# Nanobody substitutions at the interface with a nuclear transport factor 2 family protein

The target is a nuclear transport factor 2 family protein from Flavobacteriaceae, possibly a single domain of it.

Target sequence: MKKITFLLFIFCATHVFSQNMETLKKEAMRDAQAACNATLKEDFKTLLTFTHPNILKAAGGAEIMEEYLKSTFNQMKADGFAYEVAETKAVSDVVKEQNEYRCYVENYNVMRMKDKRITSTSYMLGMYDEKAKKWTFVEAKEMKSSGSIIAYFPDFKTSLEIPENTMKMEDIKE

Starting nanobody, numbered sequentially rather than by an antibody scheme: EVQLVESGGGVVQPGGSLRLSCVASRIIRRPLVIAWYRQTPGNQRDWLATISGSGKTAYADSVKGRFTVSRDNAKNTVYLQMNSLRPEDTALYYCRDFLGDYWGQGTLVTVSS

Backbone model:
Amino acid sequence: MKKITFLLFIFCATHVFSQNMETLKKEAMRDAQAACNATLKEDFKTLLTFTHPNILKAAGGAEIMEEYLKSTFNQMKADGFAYEVAETKAVSDVVKEQNEYRCYVENYNVMRMKDKRITSTSYMLGMYDEKAKKWTFVEAKEMKSSGSIIAYFPDFKTSLEIPENTMKMEDIKE
Amino acid sequence: EVQLVESGGGVVQPGGSLRLSCVASRIIRRPLVIAWYRQTPGNQRDWLATISGSGKTAYADSVKGRFTVSRDNAKNTVYLQMNSLRPEDTALYYCRDFLGDYWGQGTLVTVSS
């Protein structure tokens, strides 16, 4: 009786913890795909709800970032740019580091620039916002080095082994 | 290809004022979001102020009320007006396109007696 009850308690505790991490992982997939969808629709207000607050503060707020994203995309389109595919392909296991849930996300992108097709795989660092109960994302390459974004995250350290981005550019001949 | 060049730094007494300039290398067909930063020896860069293409501004708490960012699109120039300067404002000052990767040489501001 006591040994069986004790084993059931341990099993239930570990099972609840495992399901919590799986829920967070599923939410990371959902939130990353929502960010991709917002990008394709040029819905920058929605996209910025998945942007880390430190980035928004450093930019001077979400309204300023929205204006900048709109103007940048409009210029790129005038120069022949089109965003054709944005999909979240995979989410890493969730880890807890520095009192924060984290993962990385693999995104697949297809873009056109005039007569070129650009296919890329990019990686985003996900950081869970406990207060908002949603994930936020930053470009992982900007967190690996003395990149422009790491300066807003003092003492940041991660055990995540995030792959490098890849990109292929091809002529459109058909 | 846009590079931003900082200027206007110098030596000033406490309570004094300086105006820094951030000049783009060529005419830009789209408004940039320009941010000012400063760096002291042994520390990482600190964000100070941002100005959007439409002229909307935001400030760090440490400089709000003393610093004003503005732009003159005809001259491709962003300004940082610094008033009521203090010794702790001594730093190397940078401007940058917020999403760009370029860091210029900066302009040195020294506030001392």
């Amino acid at each position: 009786m006591k040994k069986i009850t004790f084993l059931l308690f341990i099993f239930c505790a570990t099972h609840v913890f495992s399901q919590n991490m799986e829920t967070l992982k599923k939410e990371a997939m959902r939130d990353a795909q929502a960010a991709c969808n917002a990008t394709l629709k040029e819905d920058f207000k929605t996209l910025l709800t998945f942007t880390h607050p430190n980035i928004l503060k450093a930019a001077g707020g979400a309204e300023i970032m929205e204006e900048y994203l709109k103007s940048t995309f409009n210029q790129m389109k005038a120069d022949g740019f089109a965003y054709e595919v944005a999909e979240t392909k995979a989410v890493s296991d969730v880890v807890k580091e520095q009192n924060e849930y984290r993962c990385y996300v693999e995104n697949y992108n297809v873009m056109r620039m005039k007569d070129k097709r650009i296919t890329s795989t990019s990686y985003m660092l996900g950081m869970y916002d406990e207060k908002a109960k949603k994930w936020t994302f930053v470009e992982a390459k900007e967190m690996k080095s003395s990149g422009s974004i790491i300066a807003y995250f003092p003492d940041f350290k991660t055990s995540l082994e995030i792959p490098e981005n890849t990109m292929k550019m091809e002529d459109i001949k058909e | 290809e846009v590079q931003l060049v900082e200027s206007g730094g110098g030596v000033v007494q406490p309570g004094g004022s300086l105006r820094l300039s951030c000049v783009a290398s060529r005419i830009i067909r789209r408004p940039l979001v320009i941010a000012w930063y400063r760096q002291t020896p042994g520390n990482q860069r600190d964000w100070l102020a941002t100005i959007s293409g439409s002229g909307k501004t935001a400030y760090a708490d440490s400089v709000k009320g003393r610093f004003t960012v503005s732009r003159d699109n005809a001259k491709n120039t962003v300004y940082l007006q610094m008033n009521s300067l203090r010794p702790e404002d001594t730093a190397l000052y940078y401007c940058r396109d917020f999403l760009g990767d370029y860091w210029g040489q900066g302009t040195l501001v020294t506030v001392s007696s």

All structures and changes in binding described here are computational predictions, unconfirmed by measurement.

## CDR3 and the target patch around Ala59

The first variant carries Phe98Val in CDR3, where the binder's phenyl ring rests against target Ile55, Ala58, Ala59 and Met65. Taken alone, it is predicted to bind less tightly than the parent sequence, the best design so far, and it is not kept. The variant cannot be placed reliably on the target. In this sequence context, valine perhaps covers too little of the nonpolar patch.

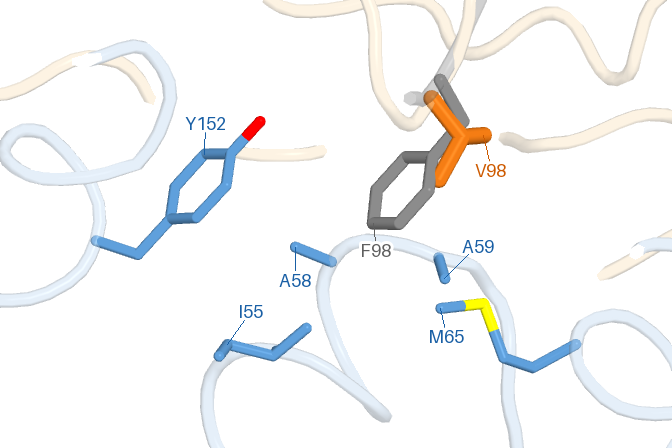
Phe98Val beside target Ile55, Ala58, Ala59, Met65 and Tyr152, with the old side chain in gray, the new one in orange and target residues in blue. Each close-up shows one of several predicted models, with close polar atoms joined by dashes; the text goes by what most predictions agree on, which may be fewer bonds.

Phe98Thr replaces the same ring with a small, branched side chain bearing a hydroxyl. Affinity is expected to fall sharply, so Phe98 stays. No dependable binding geometry emerges. Threonine resembles valine in shape, which suggests that its polar group is an added burden among these hydrophobic target residues.

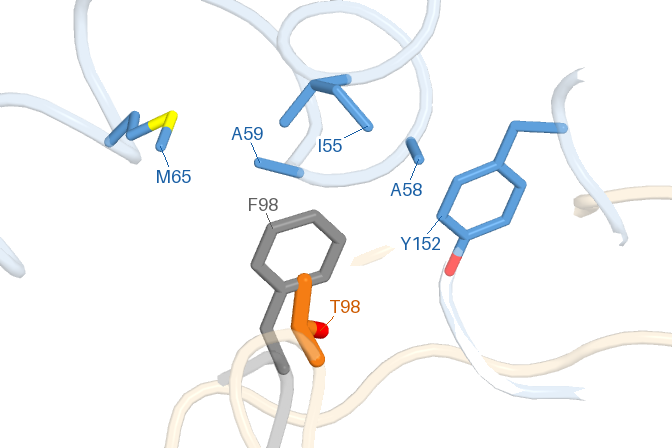
Phe98Thr with target Ile55, Ala58, Ala59, Met65 and Tyr152.

Phe98Asp brings a short, negatively charged side chain to that patch. The resulting binder is predicted to be much weaker than the parent sequence, and its position on the target is uncertain. Burying a carboxylate strips away its water, and these nonpolar side chains would offer little in return.

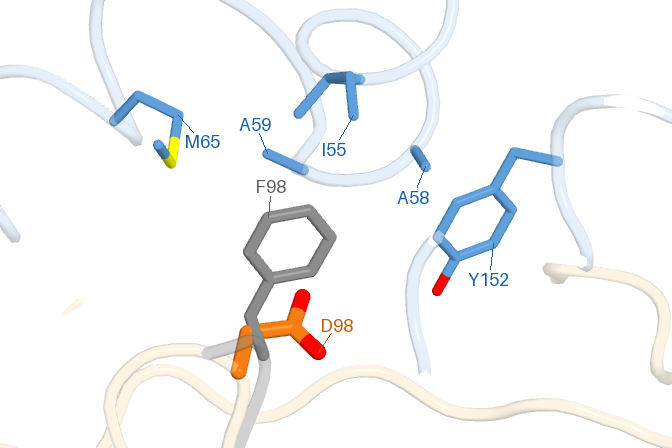
Phe98Asp, overlaid on the parent complex, with target Ile55, Ala58, Ala59, Met65 and Tyr152.

Phe98Glu exchanges the ring for an acid that is one methylene longer than aspartate. This variant is expected to bind far less tightly than the parent sequence, which remains the starting design. It too lacks a well-defined placement, so the extra reach apparently does not make a negative charge acceptable here.

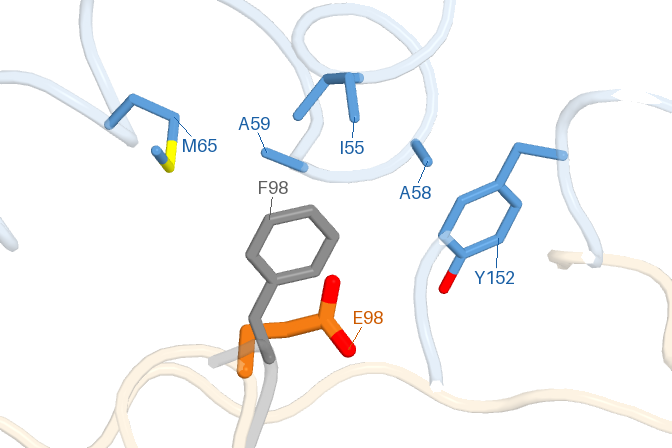
Phe98Glu, overlaid on the parent complex, with target Ile55, Ala58, Ala59, Met65 and Tyr152.

## CDR2 and the target helix around Ile64

Thr50Tyr alters a CDR2 residue that hydrogen-bonds to the backbone of target Ala58 and lies against target Ala59 and Ile64. With this substitution, the computed affinity drops steeply, and Thr50 is retained. The model gives no trustworthy arrangement of the complex. Tyrosine is probably too large for a position so near the target backbone, and its distant hydroxyl could hardly reproduce the threonine's bond.

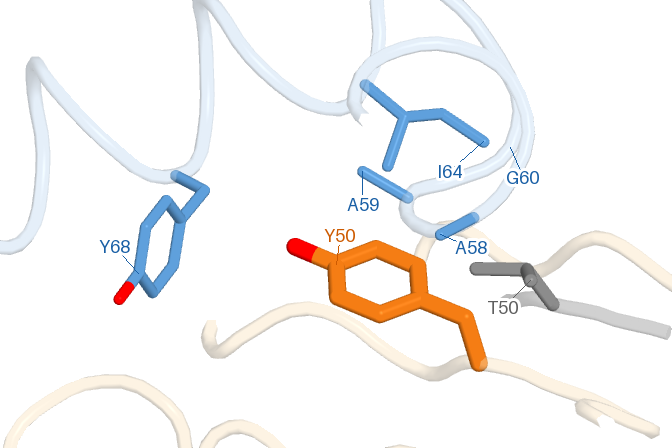
Thr50Tyr with target Ala58, Ala59, Gly60, Ile64 and Tyr68.

Ser52Ile replaces a CDR2 serine that touches target Ile64 and hydrogen-bonds to target Glu67. The variant is predicted to be a stronger binder and becomes the parent sequence. Ile52 gives up the hydrogen bond but nestles against target Ile64, Glu67 and Tyr68, and covering this stretch of helix with a hydrophobic side chain is plausibly worth more. Elsewhere, binder Tyr37, Thr50 and Arg96 gain hydrogen bonds to the backbone of target Ala58, Ala59 and Ser148, respectively, while binder Phe98 loses contact with target Met65.

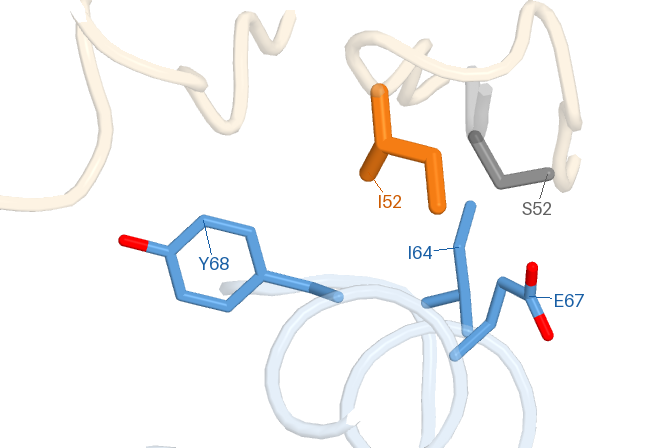
Ser52Ile with target Ile64, Glu67 and Tyr68.

## CDR3 near target Ser148 and Tyr152, and CDR2 near target Glu67

Leu99Pro changes a CDR3 leucine that only grazes target Tyr68 and Ser148. The variant is predicted to bind far less tightly than the parent sequence and is set aside. No reliable complex is obtained. Because the leucine makes so little contact, the cause more likely lies in the main chain, where proline restricts rotation and removes an amide hydrogen.

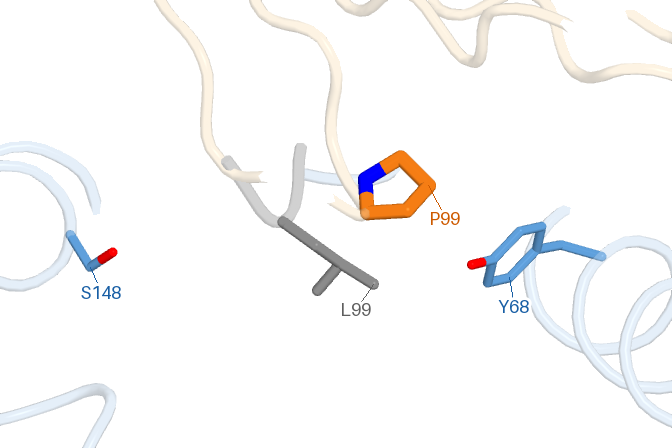
Leu99Pro with target Tyr68 and Ser148.

Phe98Val now recurs on the Ile52 background, in which the ring contacts target Ile55, Ala58, Ala59 and Tyr152. Here affinity is expected to increase, and the substitution is carried forward. Val98 sits against target Ala58, Ala59 and Tyr152, and its backbone hydrogen-bonds to Tyr152. Binder Tyr37, Gln44 and Trp47 lose their packing with target Tyr152, Pro154 and Ala58, respectively.

The two Phe98Val variants differ only at binder position 52, so the predicted reversal depends on that residue. One reading is that Ile52 secures and slightly reseats the nanobody, making the large ring dispensable and letting a compact side chain bring the CDR3 backbone up to the target.

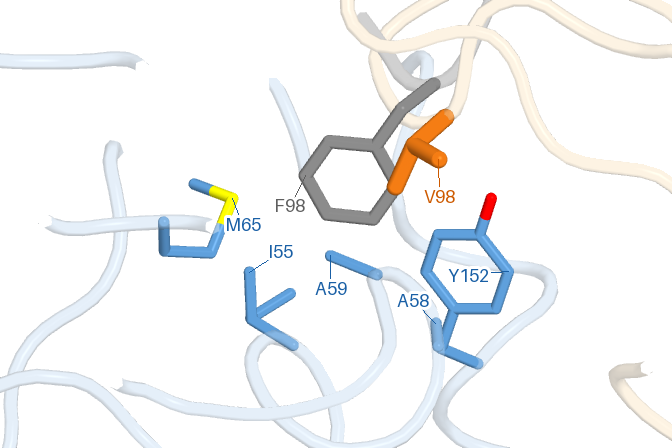
Phe98Val on the Ile52 background, with target Ile55, Ala58, Ala59, Met65 and Tyr152.

Gly100Ser adds a small polar side chain to a CDR3 position that brushes target Ser148. The computed outcome is a much weaker binder than the parent sequence, so glycine stays. Ser100 makes only the same faint contact. Binder Arg96 gains packing with target Tyr152, but the backbone hydrogen bonds from binder Val98 to target Tyr152 and from binder Leu99 to target Ser148 disappear. Glycine may permit a loop shape that supports those bonds.

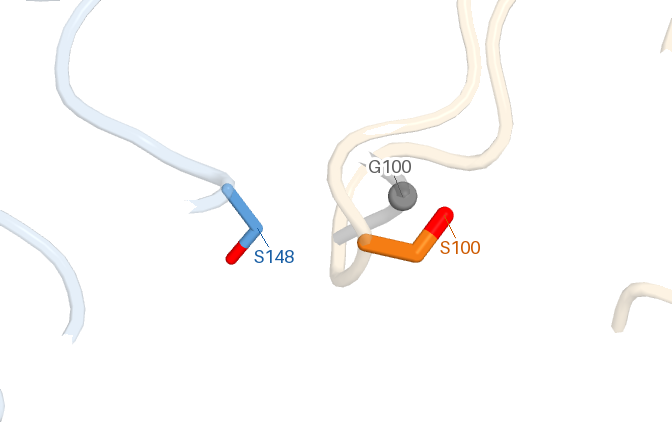
Gly100Ser with target Ser148.

Lys56Asp reverses the charge of a CDR2 residue lying along target Ile64 and Glu67. This variant is expected to bind far less tightly than the parent sequence and is not adopted. The nanobody docks in a different orientation, with Asp56 making only marginal contact with target Tyr152. In the former orientation, a short acid would probably lose the lysine's packing and be repelled by target Glu67.

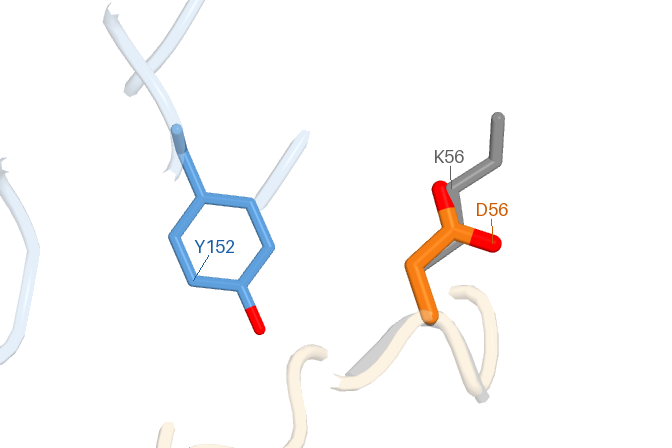
Lys56Asp with target Tyr152, the parent binder being overlaid on the variant complex.

Gly100Tyr places an aromatic ring where the binder's glycine lightly meets target Ser148. The modelled affinity decreases greatly, leaving the parent sequence unchanged. Tyr100 finds no lasting partner on the target, the nanobody shifts, and binder Arg96 loses its hydrogen bond to the backbone of target Ser148. Since both a small and a large side chain fare poorly, the loop seems to need glycine's backbone freedom or its lack of bulk.

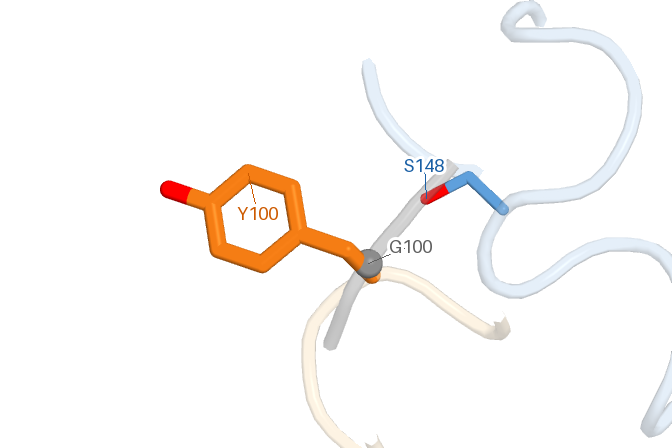
Gly100Tyr with target Ser148.

Val98Leu enlarges the binder residue that contacts target Ala58, Ala59 and Tyr152 and bonds to Tyr152 through its backbone. The variant is predicted to be much weaker than the parent sequence, and Val98 is kept. Leu98 leaves that site and merely skims target Tyr68, while binder Arg96 and Leu99 lose their hydrogen bonds with target Ser148. New packing of binder Tyr37, Trp47 and Trp103 with target Tyr152, Ala58 and Ser148, respectively, apparently cannot compensate. Phenylalanine is accommodated here in earlier parents, so shape, rather than size or hydrophobicity alone, is the likely distinction.

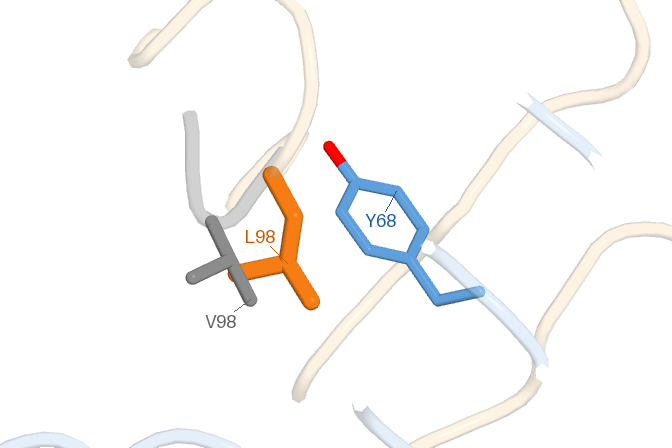
Val98Leu with target Tyr68, the parent binder being overlaid on the variant complex.

Lys56Pro removes the long, positively charged binder side chain that runs beside target Ile64 and Glu67. The variant is predicted to bind far less tightly than the parent sequence, so lysine remains. Its placement is unresolved. Like aspartate, proline lacks the reach and charge that suit target Glu67, and it may also distort CDR2.

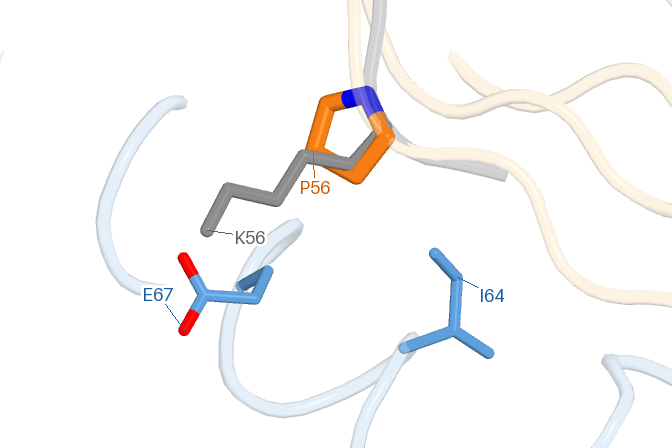
Lys56Pro, overlaid on the parent complex, with target Ile64 and Glu67.

## The surfaces around target Tyr68 and Glu142

Val33Leu lengthens a CDR1 side chain that contacts target Met65 and Tyr68. The computed affinity rises, and this variant becomes the parent sequence. Leu33 rests on target Tyr68, and nearby binder Pro31 gains contact with target Thr72. The leucine acquires no new partner, so its own contacts do not explain the result, although CDR1 may sit better along the helix.

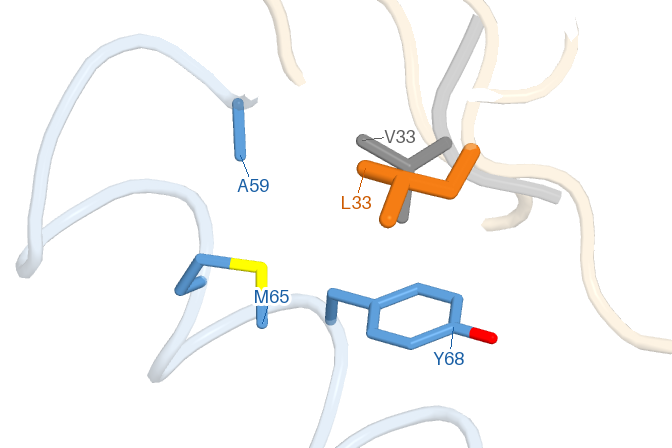
Val33Leu with target Ala59, Met65 and Tyr68.

Ile52Ser restores the original CDR2 residue in place of the isoleucine that covers target Ile64, Glu67 and Tyr68. This binder is expected to be much weaker than the parent sequence, and Ile52 is retained. Ser52 regains its hydrogen bond to target Glu67, but the nanobody shifts. Binder Pro31 parts from target Thr72, binder Ala58 parts from target Ile64, and the salt bridge between binder Lys56 and target Glu67 breaks. These losses support the idea that Ile52 holds its neighbors against the helix.

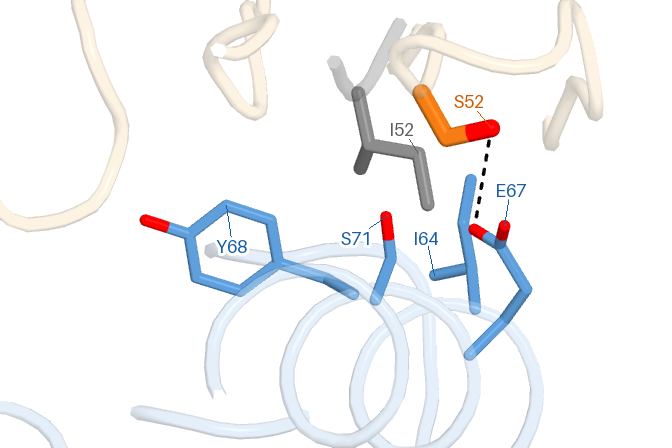
Ile52Ser with target Ile64, Glu67, Tyr68 and Ser71.

Asp101Tyr replaces a CDR3 carboxylate that lies close to the like charge of target Glu142. The variant is predicted to bind more tightly than the parent sequence and is carried forward. Tyr101 hydrogen-bonds to target Glu142 and lies against Gly147 and Ser148 in a target loop, while binder Val98 loses contact with target Ala58. Relief of repulsion and the new contacts probably both contribute, though this variant cannot separate them.

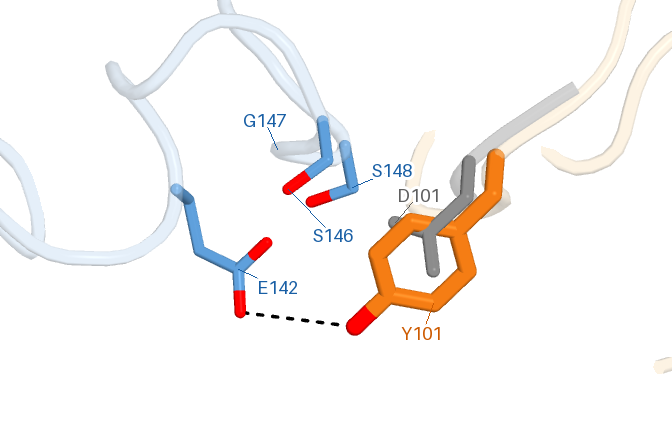
Asp101Tyr with target Glu142, Ser146, Gly147 and Ser148.

## The assembled interface

The best design overall is Val33Leu/Ser52Ile/Phe98Val/Asp101Tyr. It has a confidently modelled interface and is predicted to bind far better than the starting nanobody.

Final sequence: EVQLVESGGGVVQPGGSLRLSCVASRIIRRPLLIAWYRQTPGNQRDWLATIIGSGKTAYADSVKGRFTVSRDNAKNTVYLQMNSLRPEDTALYYCRDVLGYYWGQGTLVTVSS

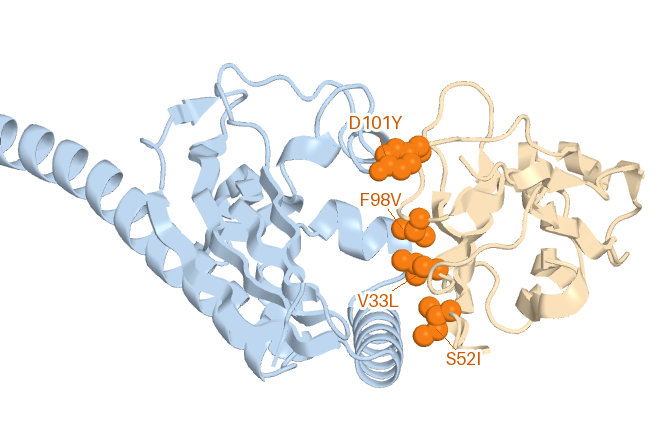
The whole final complex, with the target in pale blue, the binder in pale orange and the side chains that differ from the start as orange spheres.

Along the target surface formed by Ile64, Met65, Glu67 and Tyr68, the predictions favor hydrophobic coverage by binder Ile52 and Leu33, with the long, positive Lys56 beside target Glu67. Near target Ala58 and Ala59, they favor keeping the small Thr50, which joins framework Tyr37 in hydrogen bonding to the target backbone. In CDR3, they favor a compact valine at position 98 against target Ala59 and Tyr152, provided Ile52 is present. They also favor glycine at 100 and an uncharged, hydrogen-bonding tyrosine at 101 facing target Glu142. Binder Arg96, never varied, links this loop to target Ser148 and Tyr152.

On the binder, the predictions disfavor threonine, acids or leucine at 98, a bulky ring at 50, serine at 52, proline at 56 or 99, added side chains at 100, and negative charge facing target Glu67 or Glu142.